# Side-Chain Replacements on a Mycobacterial DUF3237 Protein

The surface covered by this binder is a mixed one. A target helix offers a greasy face with an acidic residue at one end, neighbouring strands add an aromatic residue and several polar ones, and the loops around them are largely polar. The target is a DUF3237 domain-containing protein from Mycobacterium, and the binder is a 71-residue minibinder.

Target sequence: MRLTYEFEWTVAAEQPSDIGRLDNGVLHHHVLPSARLIGDRLNANSVHPGTDLFRQLDDGYAAIDVRVLMQTDDGALIHVAYQGFVEPTEAFLQAVQSLTPTEFTDQSIRTTWTLTTGDPRYNWVNRAVFIGEGRLLPAGDNRLGMQHKVYRAA

Starting binder sequence: DDALDAARVRGYIYFIVRKGDDPDGRKAYRMLVRYQDRDGEARVVIIDFTEDEHDRVLEEVYEDFFVRRRR

Predicted complex (target, then binder):
Amino acid sequence: MRLTYEFEWTVAAEQPSDIGRLDNGVLHHHVLPSARLIGDRLNANSVHPGTDLFRQLDDGYAAIDVRVLMQTDDGALIHVAYQGFVEPTEAFLQAVQSLTPTEFTDQSIRTTWTLTTGDPRYNWVNRAVFIGEGRLLPAGDNRLGMQHKVYRAA
Amino acid sequence: DDALDAARVRGYIYFIVRKGDDPDGRKAYRMLVRYQDRDGEARVVIIDFTEDEHDRVLEEVYEDFFVRRRR
Repeated sequence: MRLTYEFEWTVAAEQPSDIGRLDNGVLHHHVLPSARLIGDRLNANSVHPGTDLFRQLDDGYAAIDVRVLMQTDDGALIHVAYQGFVEPTEAFLQAVQSLTPTEFTDQSIRTTWTLTTGDPRYNWVNRAVFIGEGRLLPAGDNRLGMQHKVYRAA
Repeated sequence: DDALDAARVRGYIYFIVRKGDDPDGRKAYRMLVRYQDRDGEARVVIIDFTEDEHDRVLEEVYEDFFVRRRR
């Protein structure tokens, strides 16, 4: 099995709303005011604010659960969903404190992605298995954000 | 009062990292809490703790940032 690079994803996050304490952590809701997808075959921007159901787990990991509606530069709608985990490091904490980017190797951020569309120009995504690697990339205006490299399992 | 406290702290997230072991062999952790103050400025608190303090620290952070904001 090979991983083929398909696109870069960037997303900004607003300060969360606190949903509260669950059995294994605390759940937060982030509004994602903007997302951008850039690749050789896919180029899109978010058309509505997205969401991240971000769960800080008691063991130190955090769980990501993101949903965003994207529109390609040529007008197709693609629904993007991804889930995964953040394993923070000292370097990651320092970067959050100083609001600076991390390198991809500074932490472990691993995600699985589901892209869905009815547009025949892009319907190859409907049967693709995507895996992402992420890093902290602040979005300006005192906002956190993330960047992912997203690969298709071939 | 409760209304003022709720206005002073808006939205928070935290991250925990394992720092290895302390001199007594207990697991050591560092937590960073990031929140928005009343003026909209991001603030950061750093909390170092050991495994013996783990549940207490998590509960205190939850009490300070979630429960207090609901009062």

On the target, the helix contributes Glu90, Phe92, Leu93, Val96 and Gln97. The strands bring Asp18 to Arg21, His28, Phe54 and Gln56, while Gln15, Asp58 and Asn142 lie in loops. The binder meets the helix mainly with its first two strands, and its second helix runs past target residues 18 to 21 and Asp58.

No laboratory data stand behind this account: the structures and the effects on binding are all computer predictions. Whether any of these designs binds in reality is unknown.

## 1. Gly11Asn

The first design carried Gly11Asn, in a binder loop. Gly11 made only marginal contact with target Gln15 and Pro16.

Predicted binding was essentially unchanged, so the starting design remained the baseline. The Asn11 side chain hydrogen-bonded to the backbone of Pro16 and packed against it. Elsewhere, binder Tyr14 gained a hydrogen bond to Asp58, but Arg30 lost its salt bridge with Glu90 and Phe15 its contact with Pro88. The local gain was probably offset by these losses.

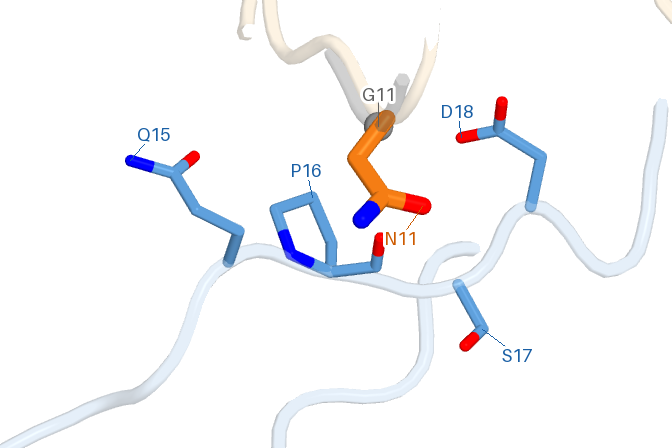
Gly11Asn in close-up, with the old side chain in gray, the new one in orange and target residues Gln15, Pro16, Ser17 and Asp18 in blue. These views use one predicted model apiece and draw its polar contacts as dashes; the text follows the consensus of the predictions, so the two can differ.

## 2. Val44Arg + Arg69Lys

Two replacements came together here. Val44, on the binder's third strand, packed on target Gln97. Arg69, near the end of the second helix, formed a salt bridge with Asp18.

Predicted affinity fell, and the baseline stayed as it was. The model gave no reliable placement for this variant, so its new contacts cannot be read. Lysine keeps the positive charge of arginine, whereas Val44Arg puts a charge where a small greasy side chain had been. That makes the strand position a plausible source of trouble, but the pair was never separated.

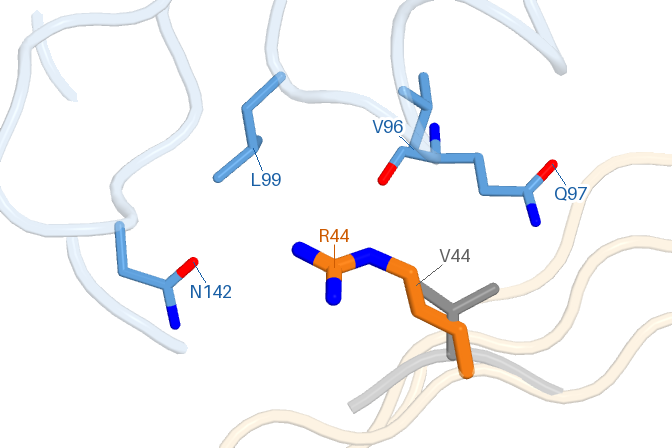
Val44Arg in close-up, with target residues Val96, Gln97, Leu99 and Asn142.

## 3. Leu58Phe + Tyr62Pro

Both replacements fell on the binder's second helix. Leu58 packed on target Asp58, and Tyr62 lay against Gly20 and Arg21.

The predicted effect was negative, and the baseline was kept. No dependable arrangement of the complex emerged. Proline is poorly tolerated inside helices, so Tyr62Pro may have disturbed the helix as well as removing an aromatic contact. The share owed to Leu58Phe is unknown.

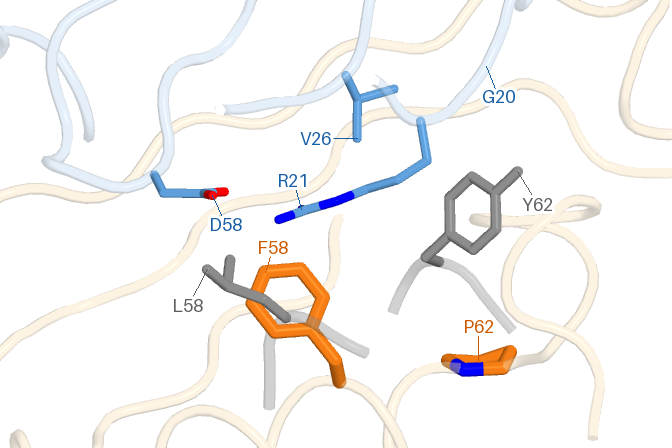
Leu58Phe and Tyr62Pro laid onto the earlier design's pose, with target residues Gly20, Arg21, Val26 and Asp58.

## 4. Tyr12Asn

Tyr12 sits on the binder's first strand, where it packed on target Asp18 and His28. This design replaced it with asparagine, which is smaller, polar and has no ring.

Predicted binding was reduced, leaving the starting design as the baseline. The variant's position on the target could not be predicted with confidence. The likeliest reason is the loss of the broad aromatic surface that had covered Asp18 and His28.

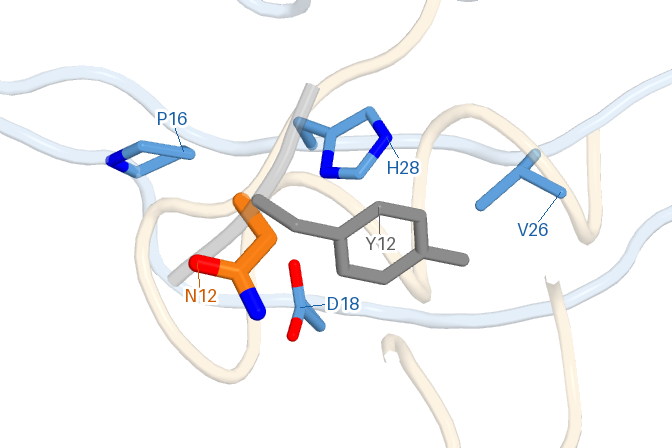
Tyr12Asn laid onto the earlier design's pose, with target residues Pro16, Asp18, Val26 and His28.

## 5. Val17Ala + His54Lys

Val17, on the first strand, packed on target Thr89 and Leu93. His54, on the second helix, packed on Asp58, and its side chain hydrogen-bonded to that residue's backbone. Both were replaced at once.

Predicted affinity rose by a large margin, and both replacements were carried forward into a new baseline. Ala17 still touched Thr89 and Leu93, while Lys54 retained only a marginal contact with Asp58. Tyr12 gained a backbone hydrogen bond to Asp18, and the Tyr62 side chain gained one to the backbone of Arg21. Lys19 exchanged its salt bridge with Glu90 for simple packing. These modest shifts do not explain so large a gain, and neither replacement can be credited alone.

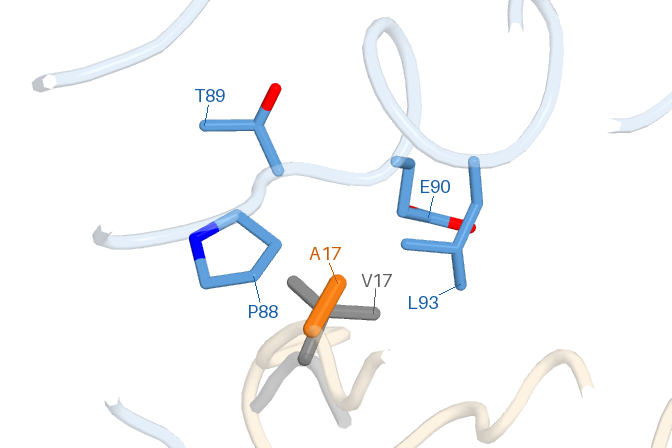
Val17Ala in close-up, with target residues Pro88, Thr89, Glu90 and Leu93.

## 6. Tyr14Met

Tyr14, in the middle of the first strand, packed on target Gln56. Methionine is flexible and greasy, and lacks both the ring and the hydroxyl group.

The predicted effect was strongly negative, so the baseline did not change. The contacts of Met14 could not be assigned reliably. Tyrosine can offer a flat aromatic face and some polarity to a residue like Gln56, and losing both may account for the drop.

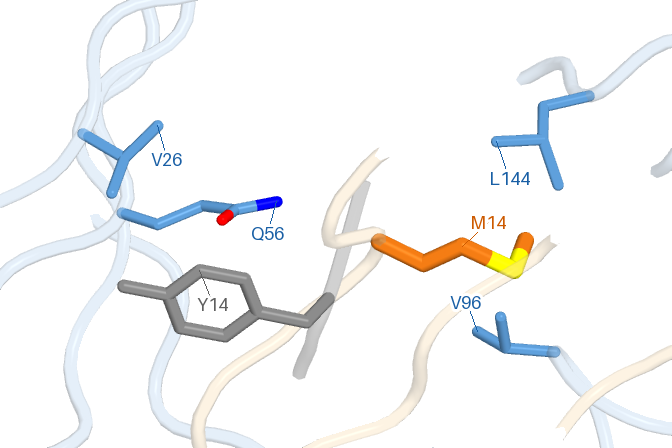
Tyr14Met in close-up, with target residues Val26, Gln56, Val96 and Leu144.

## 7. Arg30Leu + Gln36Tyr

This design altered two positions on the second strand. Arg30 formed a salt bridge with target Glu90 and packed on Leu93, while Gln36 packed on Gln15.

Predicted affinity fell steeply, and the baseline again stood. The complex was not placed with confidence. Leucine could still suit Leu93, but it cannot answer the negative charge of Glu90, which probably contributed. Gln36Tyr may have contributed too.

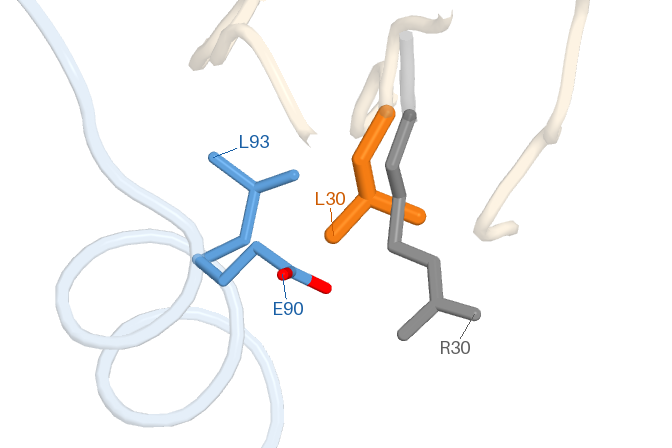
Arg30Leu laid onto the earlier design's pose, with target residues Glu90 and Leu93.

## 8. Ala42Ile

Ala42, on the binder's third strand, had no lasting contact with the target. Isoleucine adds bulk and greasy surface at that point.

Predicted binding was improved, and Ala42Ile joined Val17Ala and His54Lys in the baseline. Ile42 packed on target Gln15 and Asn142, while binder Gln36 gave up its contact with Gln15. The larger side chain seems to have reached a part of the target that alanine left uncovered.

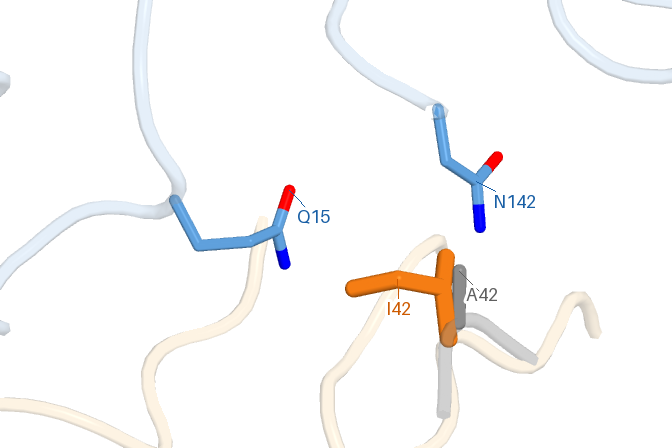
Ala42Ile in close-up, with target residues Gln15 and Asn142.

## 9. Ile16Tyr + Phe66Leu

Ile16, on the first strand, packed on target Gly60. Phe66, on the second helix, lay across Asp18, Ile19 and Gly20. The two were replaced together.

Predicted affinity dropped a long way, and the baseline was retained. The Tyr16 side chain did form hydrogen bonds to the backbones of Asp58 and Gly60, and it still packed on Gly60. Leu66, however, touched only Asp18. The Arg30 salt bridge with Glu90 and the Tyr12 backbone hydrogen bond to Asp18 also disappeared. Those losses probably outweighed the new bonds, though the pair does not show which replacement caused them.

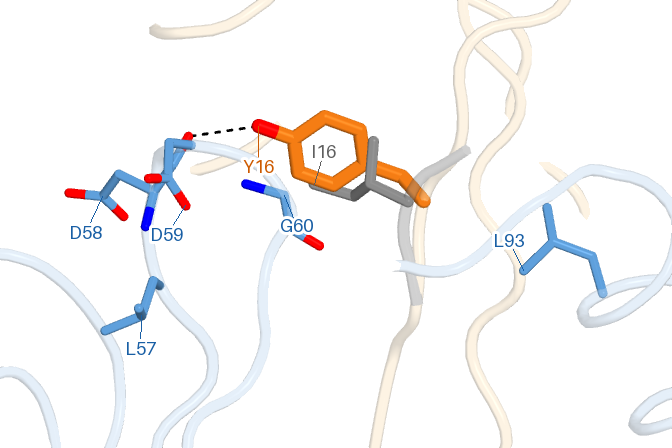
Ile16Tyr in close-up, with target residues Leu57, Asp58, Asp59, Gly60 and Leu93.

## 10. Tyr14Leu

Position 14 was now tested with leucine. In the current baseline, Tyr14 packed on target Gln56 and also held it through a backbone hydrogen bond.

The predicted effect was negative, and large; the baseline went forward without this replacement. No trustworthy pose was available for Leu14. Like methionine, leucine is greasy and has neither ring nor hydroxyl, so the same explanation is reasonable.

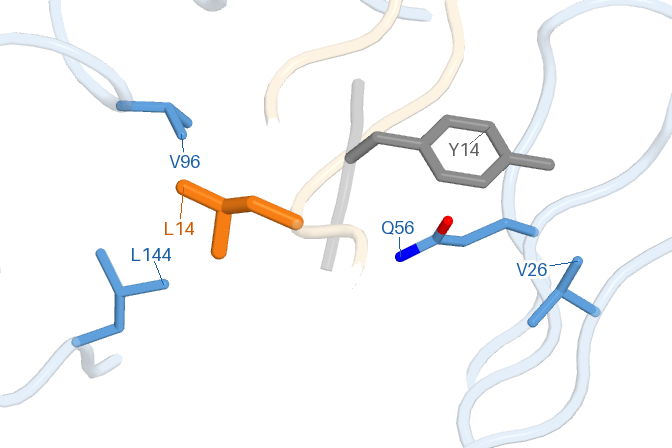
Tyr14Leu in close-up, with target residues Val26, Gln56, Val96 and Leu144.

## 11. Tyr14Met

Methionine returned to position 14, this time with Ile42 present. The residue it replaced was again the tyrosine that packed on target Gln56 and hydrogen-bonded to it through its backbone.

Predicted binding was again much reduced, and the baseline was unchanged. Here the new contacts were visible: Met14 packed on Val96 instead of Gln56, and the whole binder shifted. Tyr12 lost its backbone hydrogen bonds to Asp18 and His28, and Ile13 lost its packing on Phe54. Without the polar aromatic side chain, the first strand apparently no longer held its place.

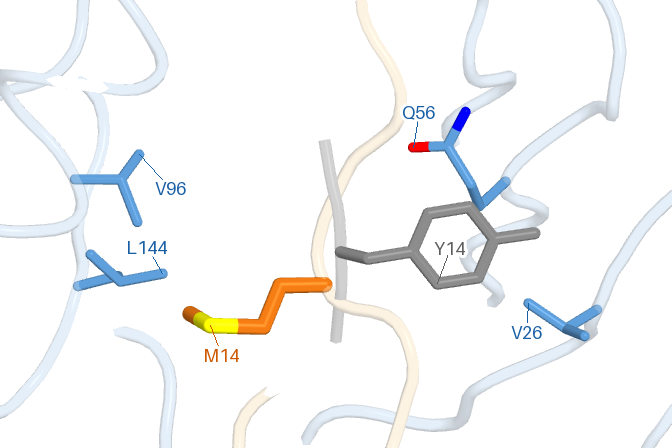
Tyr14Met in close-up on the later baseline, with target residues Val26, Gln56, Val96 and Leu144.

## 12. Arg10Ile

Arg10, in a binder loop, was only marginally in contact with target Asp18. Isoleucine removes its positive charge.

Predicted affinity stayed about level, so Arg10 remained in the baseline. Ile10 was no better engaged, with a marginal contact to Pro16. Arg34 lost a hydrogen bond to Asn142, while Arg69 gained packing on Asp18 and Val44 on Gln97. A side chain so loosely engaged probably had little to lose.

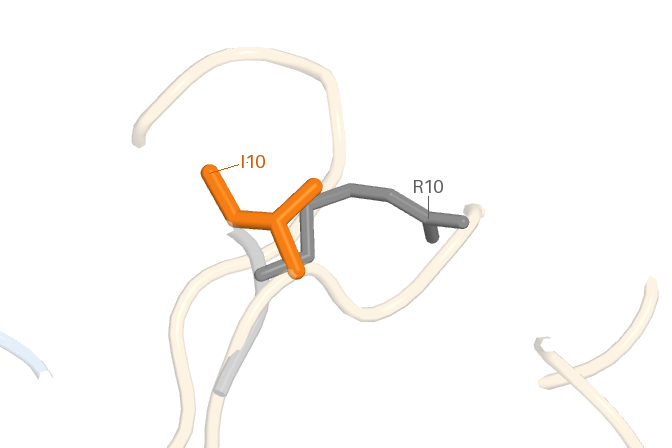
Arg10Ile in close-up, where no target residue is close enough to be drawn.

## 13. Phe15Ile + Leu32Asp

Phe15, on the first strand, packed on target Phe54, Pro88, Phe92, Leu93 and Val96. Beside it on the second strand, Leu32 covered Leu93, Val96 and Gln97. This design replaced both.

Predicted affinity fell heavily, and neither replacement was kept. The model could not settle the complex. Aspartate puts a negative charge against a largely greasy surface, a likely penalty, while isoleucine gives up the aromatic ring. Their separate costs are unknown.

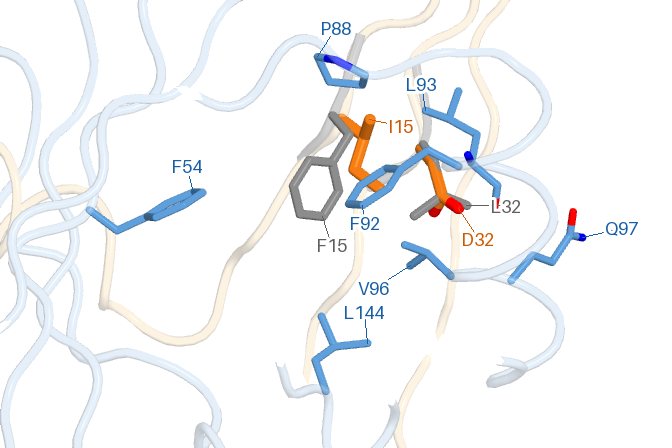
Phe15Ile and Leu32Asp laid onto the earlier design's pose, with target residues Phe54, Pro88, Phe92, Leu93, Val96, Gln97 and Leu144.

## 14. Phe15Leu + Ala17Asp

Phe15 was replaced again, now by leucine and alongside a change at Ala17, which packed on target Thr89 and Leu93.

Predicted binding was far weaker, and the baseline held. Once more there was no reliable pose to interpret. Asp17 would bring a charge close to greasy Leu93, and Leu15 would lack the ring of phenylalanine. Either could have hurt.

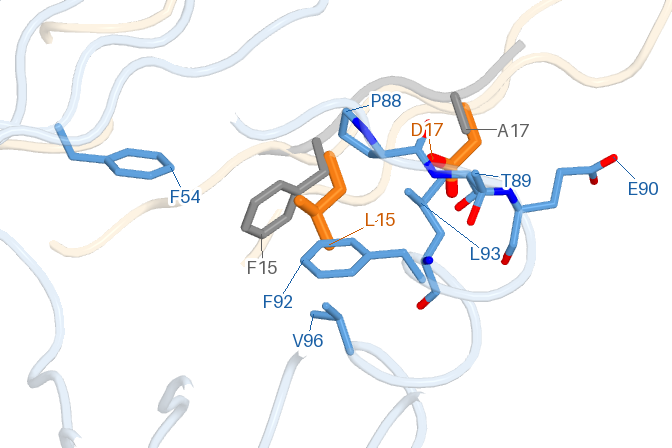
Phe15Leu and Ala17Asp laid onto the earlier design's pose, with target residues Phe54, Pro88, Thr89, Glu90, Phe92, Leu93 and Val96.

## 15. Phe66Tyr

Phe66 packed on target Asp18, Ile19 and Gly20. Tyrosine keeps the ring and adds a hydroxyl group.

The predicted effect was close to neutral, and Phe66 stayed in the baseline. Tyr66 kept all the packing, and its side chain gained a hydrogen bond to the backbone of Ile19. The shared ring probably explains why the replacement was tolerated; the contacts do not show why the extra bond brought no benefit.

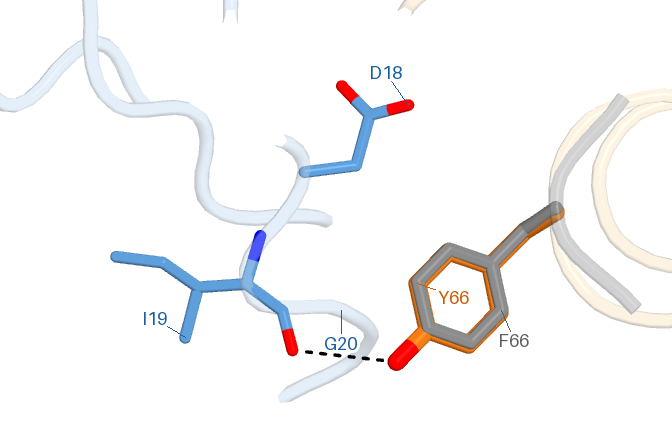
Phe66Tyr in close-up, with target residues Asp18, Ile19 and Gly20.

## 16. Ala17His + Ile42Ser

Two positions from the baseline changed together. Ala17 packed on target Thr89 and Leu93, and Ile42 on Gln15 and Asn142.

Predicted affinity fell sharply, so Ala17 and Ile42 both stayed. His17 actually touched more of the target, packing on Pro88, Thr89, Glu90 and Leu93 and hydrogen-bonding to the backbone of Pro88. Ser42 kept only a hydrogen bond to Asn142. Meanwhile, the backbone hydrogen bonds from Tyr12 to Asp18 and His28, and from Tyr14 to Gln56, were lost. The bulkier histidine may have pushed the first strand out of place, but the loss of Ile42 packing could also matter.

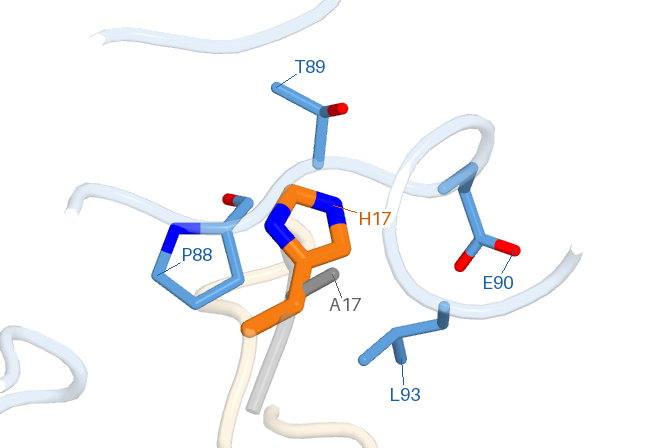
Ala17His in close-up, with target residues Pro88, Thr89, Glu90 and Leu93.

## 17. Ile13Ala

Ile13, on the first strand, packed on target Phe54. Alanine leaves a much smaller greasy surface.

The predicted effect was strongly negative, and the baseline kept Ile13. Ala13 had no steady contact with the target. Tyr12 moved onto Gln15 and Pro16, giving up its packing on Asp18 and His28 and its backbone hydrogen bond to Asp18. Losing the greasy contact with Phe54 probably loosened the strand's hold.

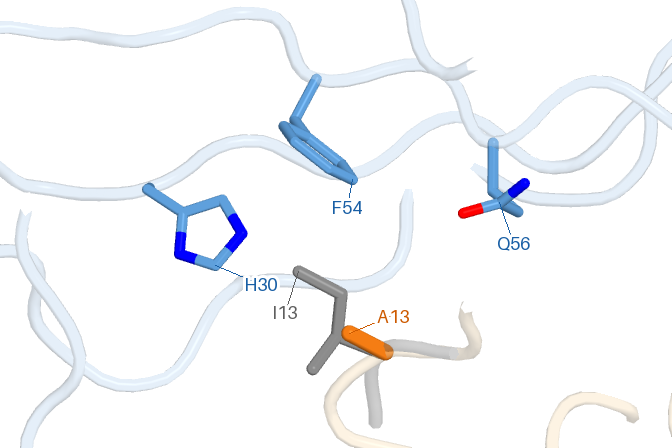
Ile13Ala in close-up, with target residues His30, Phe54 and Gln56.

## The final design

The best design overall was the starting binder with Val17Ala, His54Lys and Ala42Ile. Its predicted affinity was far above that of the start, and its modelled interface was confident.

Final binder sequence: DDALDAARVRGYIYFIARKGDDPDGRKAYRMLVRYQDRDGEIRVVIIDFTEDEKDRVLEEVYEDFFVRRRR

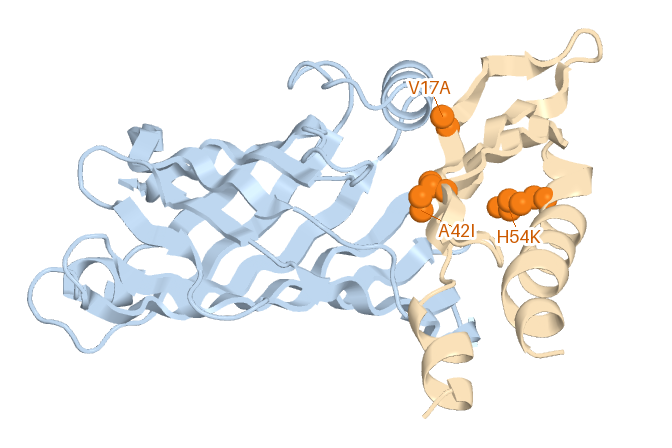
The whole final complex, with the target in pale blue, the binder in pale orange and the side chains that differ from the start as orange spheres.

## What this target wants from a binder

The predictions favor a first strand that keeps its grip along the whole target surface. Position 12 wants an aromatic side chain over Asp18 and His28, and position 13 a greasy one bulky enough to reach Phe54. Position 14 wants tyrosine beside Gln56: methionine, in two backgrounds, and leucine were both predicted to be much worse.

Phenylalanine at 15 and leucine at 32 suit the greasy surface around Leu93 and Val96. Replacing them went badly, though always in combination. At 17, small alanine belongs to the best design, while aspartate and histidine appeared in much weaker ones; each was tested with a partner, so the preference is provisional. The same caution applies to arginine at 30, whose positive charge suits Glu90.

At the edge, isoleucine at 42 was favored over alanine on its own evidence, covering Gln15 and Asn142. On the second helix, position 66 accepts phenylalanine or tyrosine over Asp18 to Gly20, and tyrosine at 62 looks worth keeping. Loop positions 10 and 11 appear tolerant.

What to avoid is a charge against the greasy helix face, the loss of aromatic rings from the first strand, and proline within the binder's helix. New hydrogen bonds are no guarantee either: several designs gained them without any predicted improvement, sometimes while the first strand lost its own.